The binder covered a patch of 6-phosphogluconolactonase from Actinomycetota made of the enzyme's N-terminal strand, a nearby loop and the C-terminal end of the chain. The design was a minibinder of 71 residues. All structures were predicted, and every effect on binding was inferred from those models rather than measured.

Target sequence: MSLSIEVLDDPASVCAQMLSGAAAAGPGGGAQIVLAGGSTPRAVYEQLAGTVRAGGLDLGLTTFWFGDERCVSPEDERSNYKMVKAALLDQLGDAARLGVRRISGELGPFDAADAYEHELRAAGPPRFDLVLLGIGPDGHTASLFPDQPSLGEDARLVLGVPQAGLEPYVPRVTLTLPALALARNVVMLASGSSKARAVLAAFGPDARPDPHVPCSLLPPLVDELTVLLDPAAAARL

Starting binder: MNFDIVDVEVDDDGTITFRTRDGEILRLPIEPTDEPGRVALILAMEGLRITWYLPAAQARREKRRIARRLA

A model of the two together, with the target as the first chain:
């Protein structure tokens, strides 16, 4: 286990470089990359699209999975897929050829989770080359919320979360801690002062694995964990 | 990450070394970077590395804040 925290003026740019590197270094069958929603990852996807358009990267063999999704239409403004489609996939032409594996959140949390579990299992499951995650102000990541039963899952790769712990208060579908443990690399990205307390609680000098702070559960669980922060998110470290 | 600091030393270049009760060594150097005008303030031990990329004056202020909190 290795934990690296980097406090940077532009963590999204470094994150985009890491995604580009993972995609380029993928095995002969292509890289397996898990995407997150949120405004900070949006900037990462825009930069990645720019790199591809400039001819610096070919994503043709890359498979994109999602770490979580809101149980809404993929056309809904709250959908993680809608954001990724706009910021990345539509910028690259035919997204279907990229192996995009959308979570069908519109089926509701339990049917969508069962479908995605089946899809992941049928794929091997893959060992993810890189998982991108956010950090919520309450310490959640993916849609694994503080003190919820989903944190106790020890076998399933995907769960439905009928009661989100933070806005938007709609049901979620999430990768589980066992699924995140499949990753070769986990990269967490956070910006802004609203994240500073959660970052301290998860990774600070007194931090311990604690289900009240889901991000704190990752260091003992994953092989490589990189946390990319702007100065405001790191201010309490 | 919980540190139980029992000893602190400061060397001539300003690097701070902390020892934990369990014998782990934390170091807090400031190192140059490829980006002009910016340095790396690093807190490092086995299995853990925190790096702040900052202007030099800000890195020195941040180093003092971190050292006070750990000690």
């Amino acid at each position: 286990m290795s934990l690296s925290i980097e406090v940077l003026d532009d963590p999204a740019s470094v994150c985009a470089q890491m995604l580009s590197g993972a995609a380029a270094a993928g095995p002969g069958g292509g890289a397996q990359i898990v995407l997150a929603g949120g405004s900070t990852p949006r900037a990462v996807y825009e930069q990645l699209a720019g790199t591809v358009r400039a001819g610096g990267l070919d994503l043709g063999l890359t498979t994109f999975w999602f770490g979580d999704e809101r149980c809404v239409s993929p056309e809904d403004e709250r959908s993680n897929y809608k954001m990724v489609k706009a910021a990345l996939l539509d910028q690259l032409g035919d997204a279907a050829r990229l192996g995009v594996r959308r979570i069908s959140g519109e089926l509701g949390p339990f049917d969508a989770a069962d479908a995605y579990e089946h899809e992941l299992r049928a794929a091997g499951p893959p060992r993810f080359d890189l998982v991108l995650l956010g950090i919520g102000p309450d310490g959640h990541t993916a849609s694994l919320f503080p003190d919820q039963p989903s944190l106790g899952e020890d076998a399933r790769l995907v769960l439905g979360v009928p009661q989100a712990g933070l806005e938007p208060y709609v049901p979620r579908v999430t990768l589980t801690l066992p699924a995140l443990a499949l990753a070769r690399n986990v990269v967490m990205l956070a910006s802004g002062s609203s994240k500073a307390r959660a970052v301290l609680a998860a990774f600070g000098p007194d931090a311990r694995p604690d289900p009240h702070v889901p991000c704190s559960l990752l260091p003992p669980l994953v092989d490589e964990l990189t946390v990319l922060l702007d100065p405001a998110a790191a201010a309490r470290l | 990450m919980n540190f139980d600091i029992v000893d602190v030393e400061v060397d001539d270049d300003g690097t701070i070394t902390f020892r934990t009760r369990d014998g782990e060594i934390l170091r807090l150097p400031i190192e140059p970077t490829d980006e002009p005008g910016r340095v790396a303030l690093i807190l490092a031990m086995e299995g853990l590395r925190i790096t702040w990329y900052l202007p030099a004056a800000q890195a020195r202020r941040e180093k003092r804040r971190i050292a006070r909190r750990l000690a």

In the starting model, binder residues Gly47 to Tyr53, mostly in strand 6, paired through backbone hydrogen bonds with target Leu3, Ile5 and Val7. The binder's N-terminus lay along the target loop from Phe203 to Ala207, and its helix reached target Arg236 and Leu237. Each trial was made on the best design so far, called the reference.

The first trial, R38P, replaced an arginine in binder strand 5 that formed a salt bridge with target Asp9. Predicted affinity was far lower, and the variant could not be placed reliably on the target. Proline cannot make that bridge and lacks the backbone NH that strands use for pairing, so either loss may have mattered.

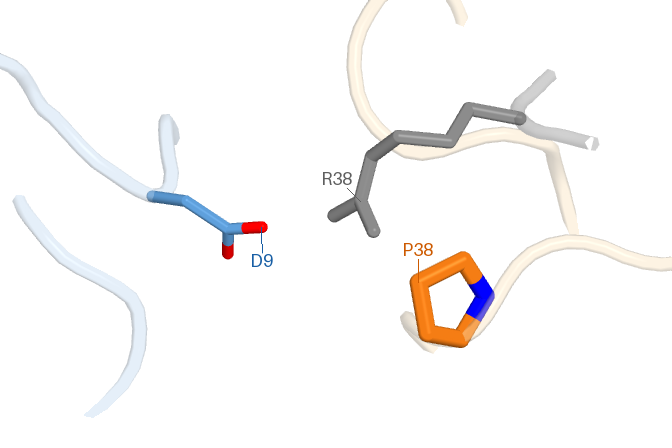
R38P near target Asp9, overlaid on the reference pose, with the old side chain gray, the new one orange and target residues blue. In every panel, a dashed line is a polar contact in that particular model; the discussion ignores those that don't recur across predictions.

L48Y altered a leucine in binder strand 6 that rested against target Leu3. This variant was predicted to bind better and became the reference. Tyrosine kept the Leu3 contact and added a hydrogen bond to the backbone of target Phe203, although binder Met1 lost its contacts with target Gly204. The long, flat side chain probably helped by linking the target's strand to its loop.

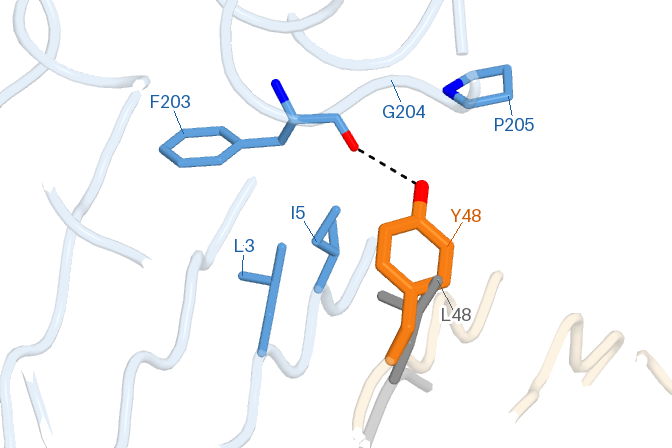
L48Y with target Leu3, Ile5, Phe203, Gly204 and Pro205.

Y48I then exchanged that tyrosine, with its Leu3 packing and Phe203 hydrogen bond, for a branched aliphatic residue. The predicted effect was negative. Isoleucine only grazed target Leu3 and was apparently too short to span the site. New packing of binder Met1 on target Gly204 and binder Arg69 on target Arg236 did not compensate.

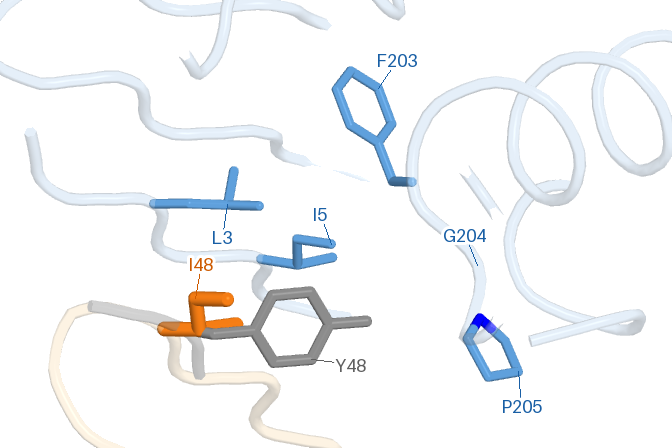
Y48I with target Leu3, Ile5 and Phe203 to Pro205.

R49E reversed the charge of a strand 6 residue whose backbone bonded to target Leu3 and Ile5. The variant was predicted to bind much worse, and no dependable complex emerged. Glutamate can make the same backbone bonds, so the contacts did not explain the result.

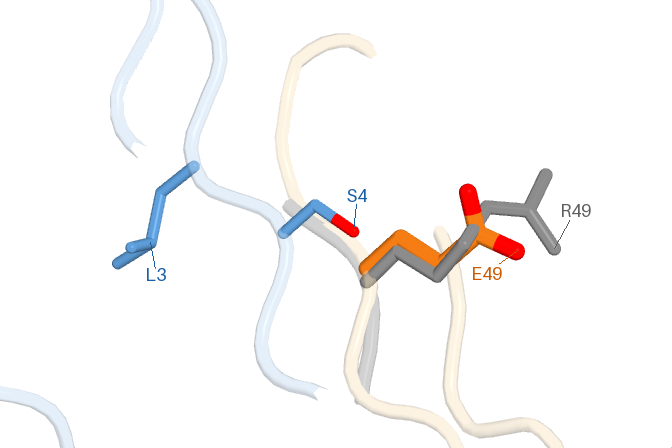
R49E beside target Leu3 and Ser4, overlaid on the reference pose.

Y48G+R69A removed both the tyrosine bridging target Leu3 and Phe203 and a helix arginine that hydrogen-bonded to the backbone of target Leu237. Predicted affinity was much lower. Gly48 scarcely reached target Leu3, and Ala69 had no persistent partner. Lost packing, a more flexible strand and the missing helix contact could all have contributed, and their shares could not be separated.

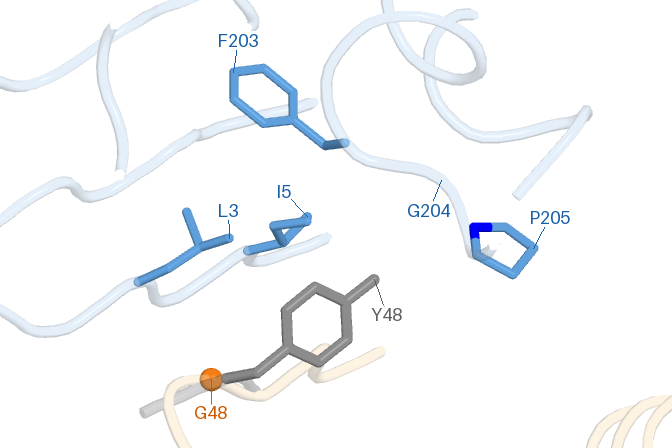
The Y48G substitution with target Leu3, Ile5 and Phe203 to Pro205.

In the reference, binder Arg65 and Arg69 both hydrogen-bonded to the backbone of target Leu237, and R65A+R69Y replaced them together. The pair had a negative predicted effect. Ala65 made no lasting contact, while Tyr69 merely brushed target Asp206. Leu237 ends the target chain, where exposed oxygens plausibly suit long, positively charged donors.

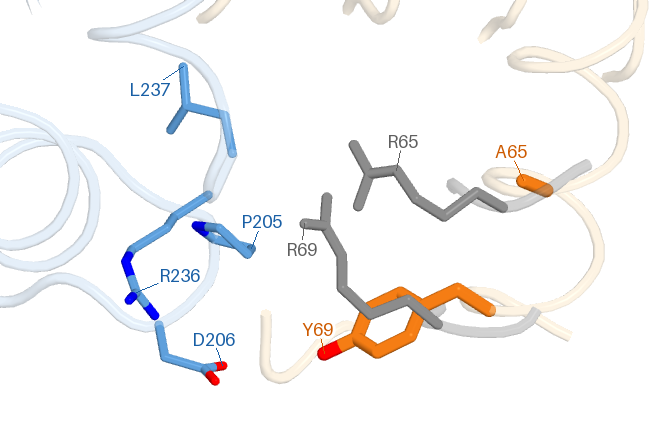
R65A+R69Y with target Pro205, Asp206, Arg236 and Leu237.

R49L+W52M changed two residues in strand 6: the arginine paired with target Leu3 and Ile5, and a tryptophan lying against target Val7 and Leu237. The design was predicted to bind far worse, and its position on the target was uncertain. Methionine offers less hydrophobic surface than tryptophan, but position 49 had already proved sensitive, so the loss could not be assigned to either substitution.

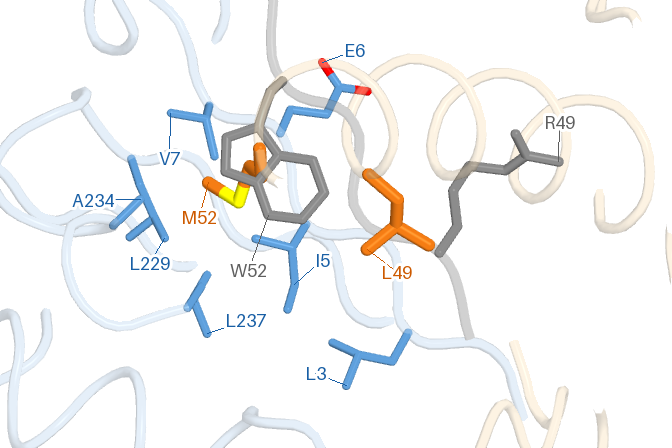
R49L+W52M overlaid on the reference pose, with target Leu3, Ile5, Glu6, Val7, Leu229, Ala234 and Leu237.

R38Y put a tyrosine in place of the arginine that formed the salt bridge to target Asp9. Predicted affinity was essentially unchanged, and the reference kept Arg38. Tyr38 hydrogen-bonded to Asp9, suggesting that a neutral donor with enough reach could stand in for the charge.

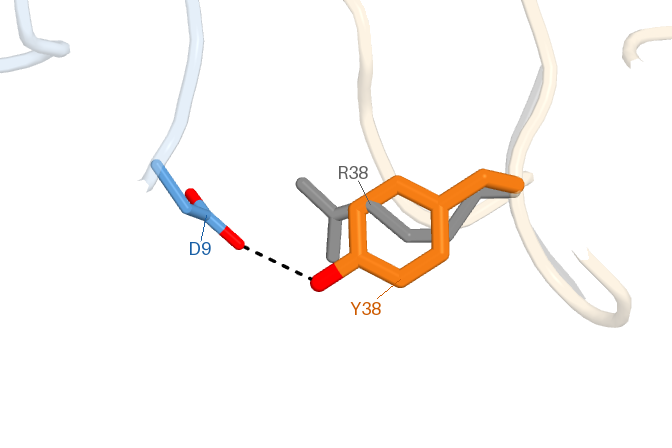
R38Y with target Asp9.

With Y48K, the ring that contacted target Leu3 and Phe203 gave way to a flexible, charged chain. Predicted affinity was lower. Yet lysine still lay against Leu3 and hydrogen-bonded to the backbones of target Phe203 and Gly204. Binder Arg65 also gained a bond to the backbone of target Ala235, and binder Arg69 packed against target Arg236. Hydrogen bonding alone therefore seemed insufficient at position 48, where the rigidity and breadth of the ring may have mattered.

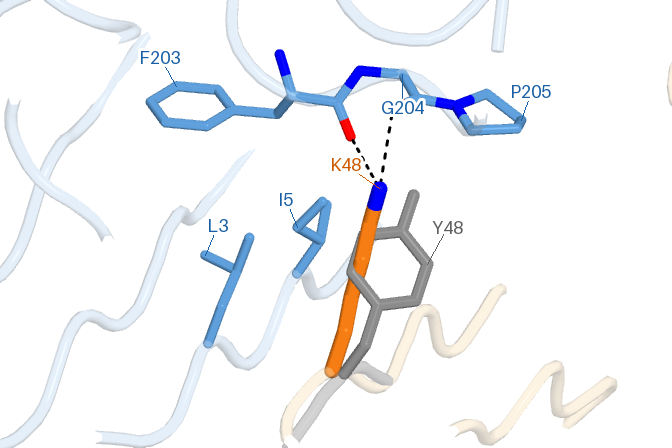
Y48K with target Leu3, Ile5 and Phe203 to Pro205.

R49K kept the positive charge on the residue whose backbone paired with target Leu3 and Ile5. The predicted effect was strongly negative, with no trustworthy binding pose. Since glutamate and lysine both fared badly, charge alone could not account for the preference. Something particular to arginine, perhaps a role within the binder, may have been involved, but the contacts did not reveal it.

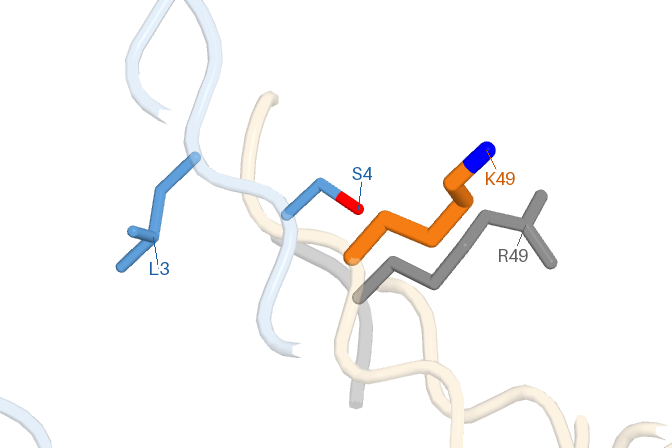
R49K beside target Leu3 and Ser4, overlaid on the reference pose.

G47S added a small side chain to the binder loop just before strand 6, where glycine made a backbone hydrogen bond with target Leu3. The variant was predicted to bind far worse. Serine kept that bond, so the cause was not evident at the interface. The loop may have needed a backbone conformation that glycine adopts more easily.

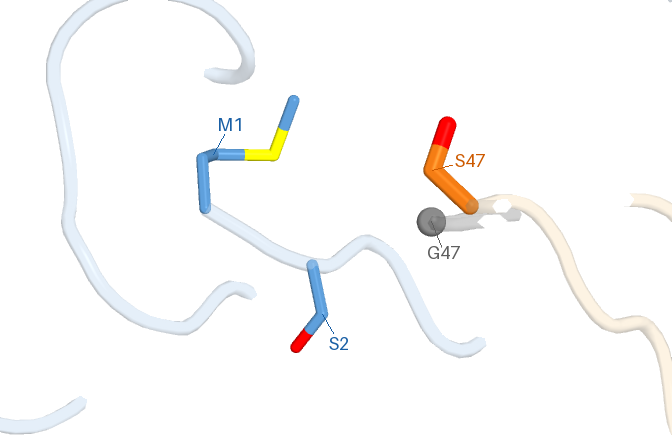
G47S near target Met1 and Ser2.

I50Y enlarged a strand 6 residue that sat against target Ile5 and Leu237. Predicted affinity came out much lower. Tyr50 retained both contacts, and also packed on target Phe203 and hydrogen-bonded to its backbone. The added contacts left the loss unexplained, though a second tyrosine reaching toward Phe203 may have crowded the site served by binder Tyr48.

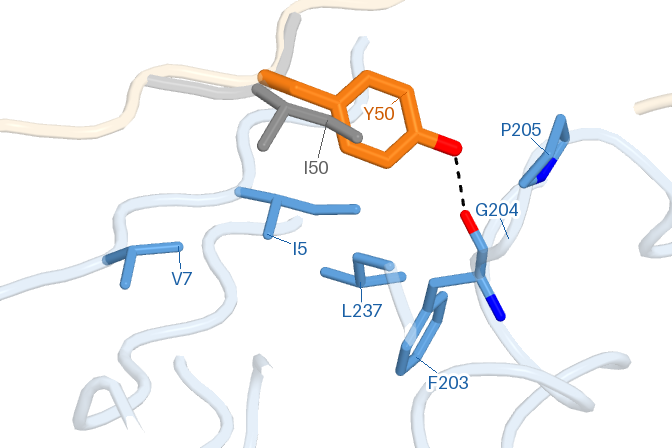
I50Y with target Ile5, Val7, Phe203 to Pro205 and Leu237.

R38L swapped the salt-bridge partner of target Asp9 for a hydrophobic residue. The predicted effect was large and negative, and the model did not settle on a credible complex. Leucine, like proline, has no side-chain donor for the aspartate, whereas arginine and tyrosine do. A polar link to Asp9 was the simplest explanation for all four.

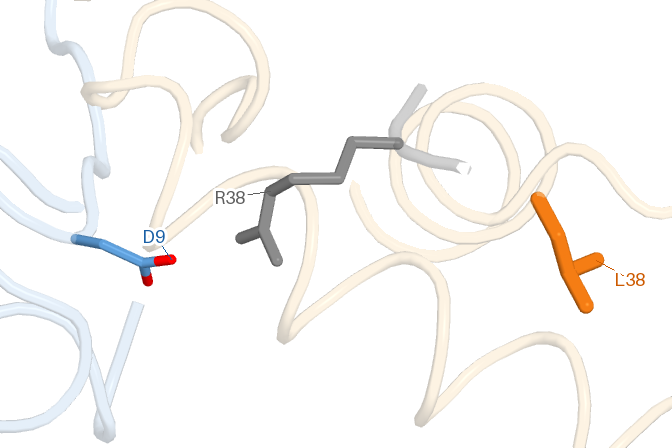
R38L near target Asp9, overlaid on the reference pose.

R65L+R69I made aliphatic residues of the two helix arginines that bonded to the backbone of target Leu237. This design was predicted to bind worse. Neither new side chain held a contact with the target, which again suggested that its chain end preferred a polar partner. The two positions changed together, so their individual importance remained open.

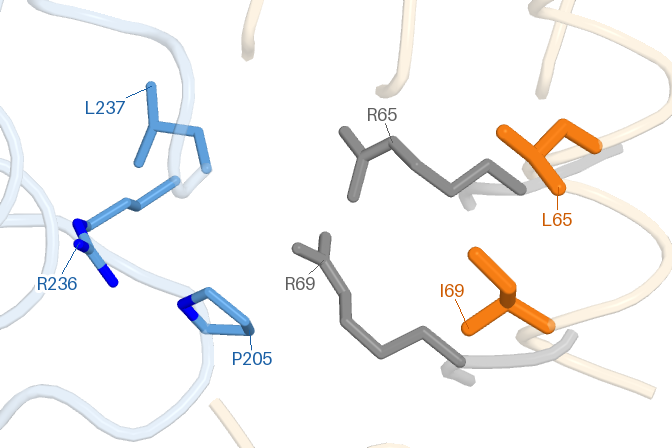
R65L+R69I with target Pro205, Arg236 and Leu237.

F3L+R60E combined a substitution in the binder's N-terminal loop, where Phe3 rested on target Pro205, with a charge reversal at Arg60, a helix residue with no regular target contact. Predicted affinity was higher, and both substitutions entered the reference. Binder Leu3 packed on target Pro205 and Asp206 and made a backbone hydrogen bond to Asp206, while Glu60 still had no stable target partner. Binder Tyr48 gained packing on target Ile5, Gly204 and Pro205, and binder Arg69 lost its bond to target Leu237. The smaller leucine may have let the target loop settle closer, but an indirect effect of Glu60 could not be excluded.

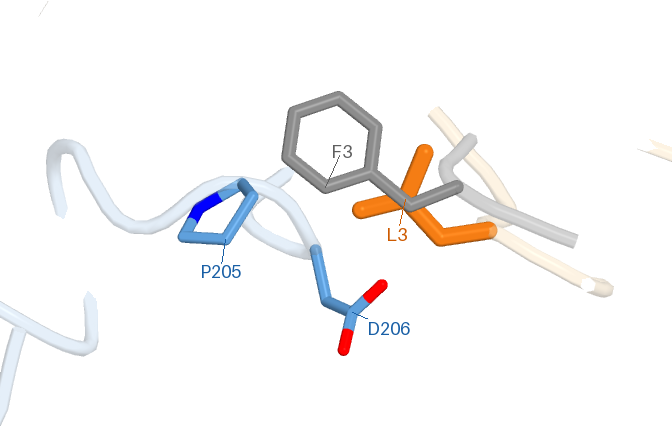
The F3L substitution with target Pro205 and Asp206.

The best design overall carried F3L+L48Y+R60E. It was predicted to bind far better than the starting binder, and its interface was modelled with confidence.

Final binder: MNLDIVDVEVDDDGTITFRTRDGEILRLPIEPTDEPGRVALILAMEGYRITWYLPAAQAEREKRRIARRLA

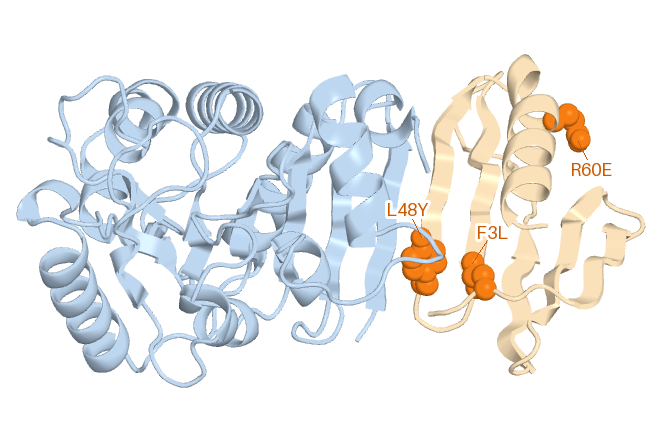
The final complex, with the target pale blue, the binder pale orange and side chains that differ from the start as orange spheres.

Taken together, the predictions favored a binder that paired with the target's N-terminal strand through the backbone of positions 47, 49, 51 and 53, keeping glycine at 47 and arginine at 49. They favored tyrosine at 48 to join target Leu3 to the loop at Phe203, and isoleucine at 50 against target Ile5 and Leu237. Binder Trp52 covered target Val7 and Leu237, and binder Tyr53 covered target Glu6 and Leu8, though neither was varied alone.

Around that core, the models preferred a long hydrogen-bond donor at 38 for target Asp9 and an arginine on the helix for target Leu237, supplied in the end by Arg65. Leucine at binder position 3 suited target Pro205 and Asp206, at least alongside Glu60. The predictions argued against proline or leucine at 38, serine at 47, short or flexible side chains at 48, even a conservative lysine at 49, tyrosine at 50, and removing the arginines at 65 and 69 together.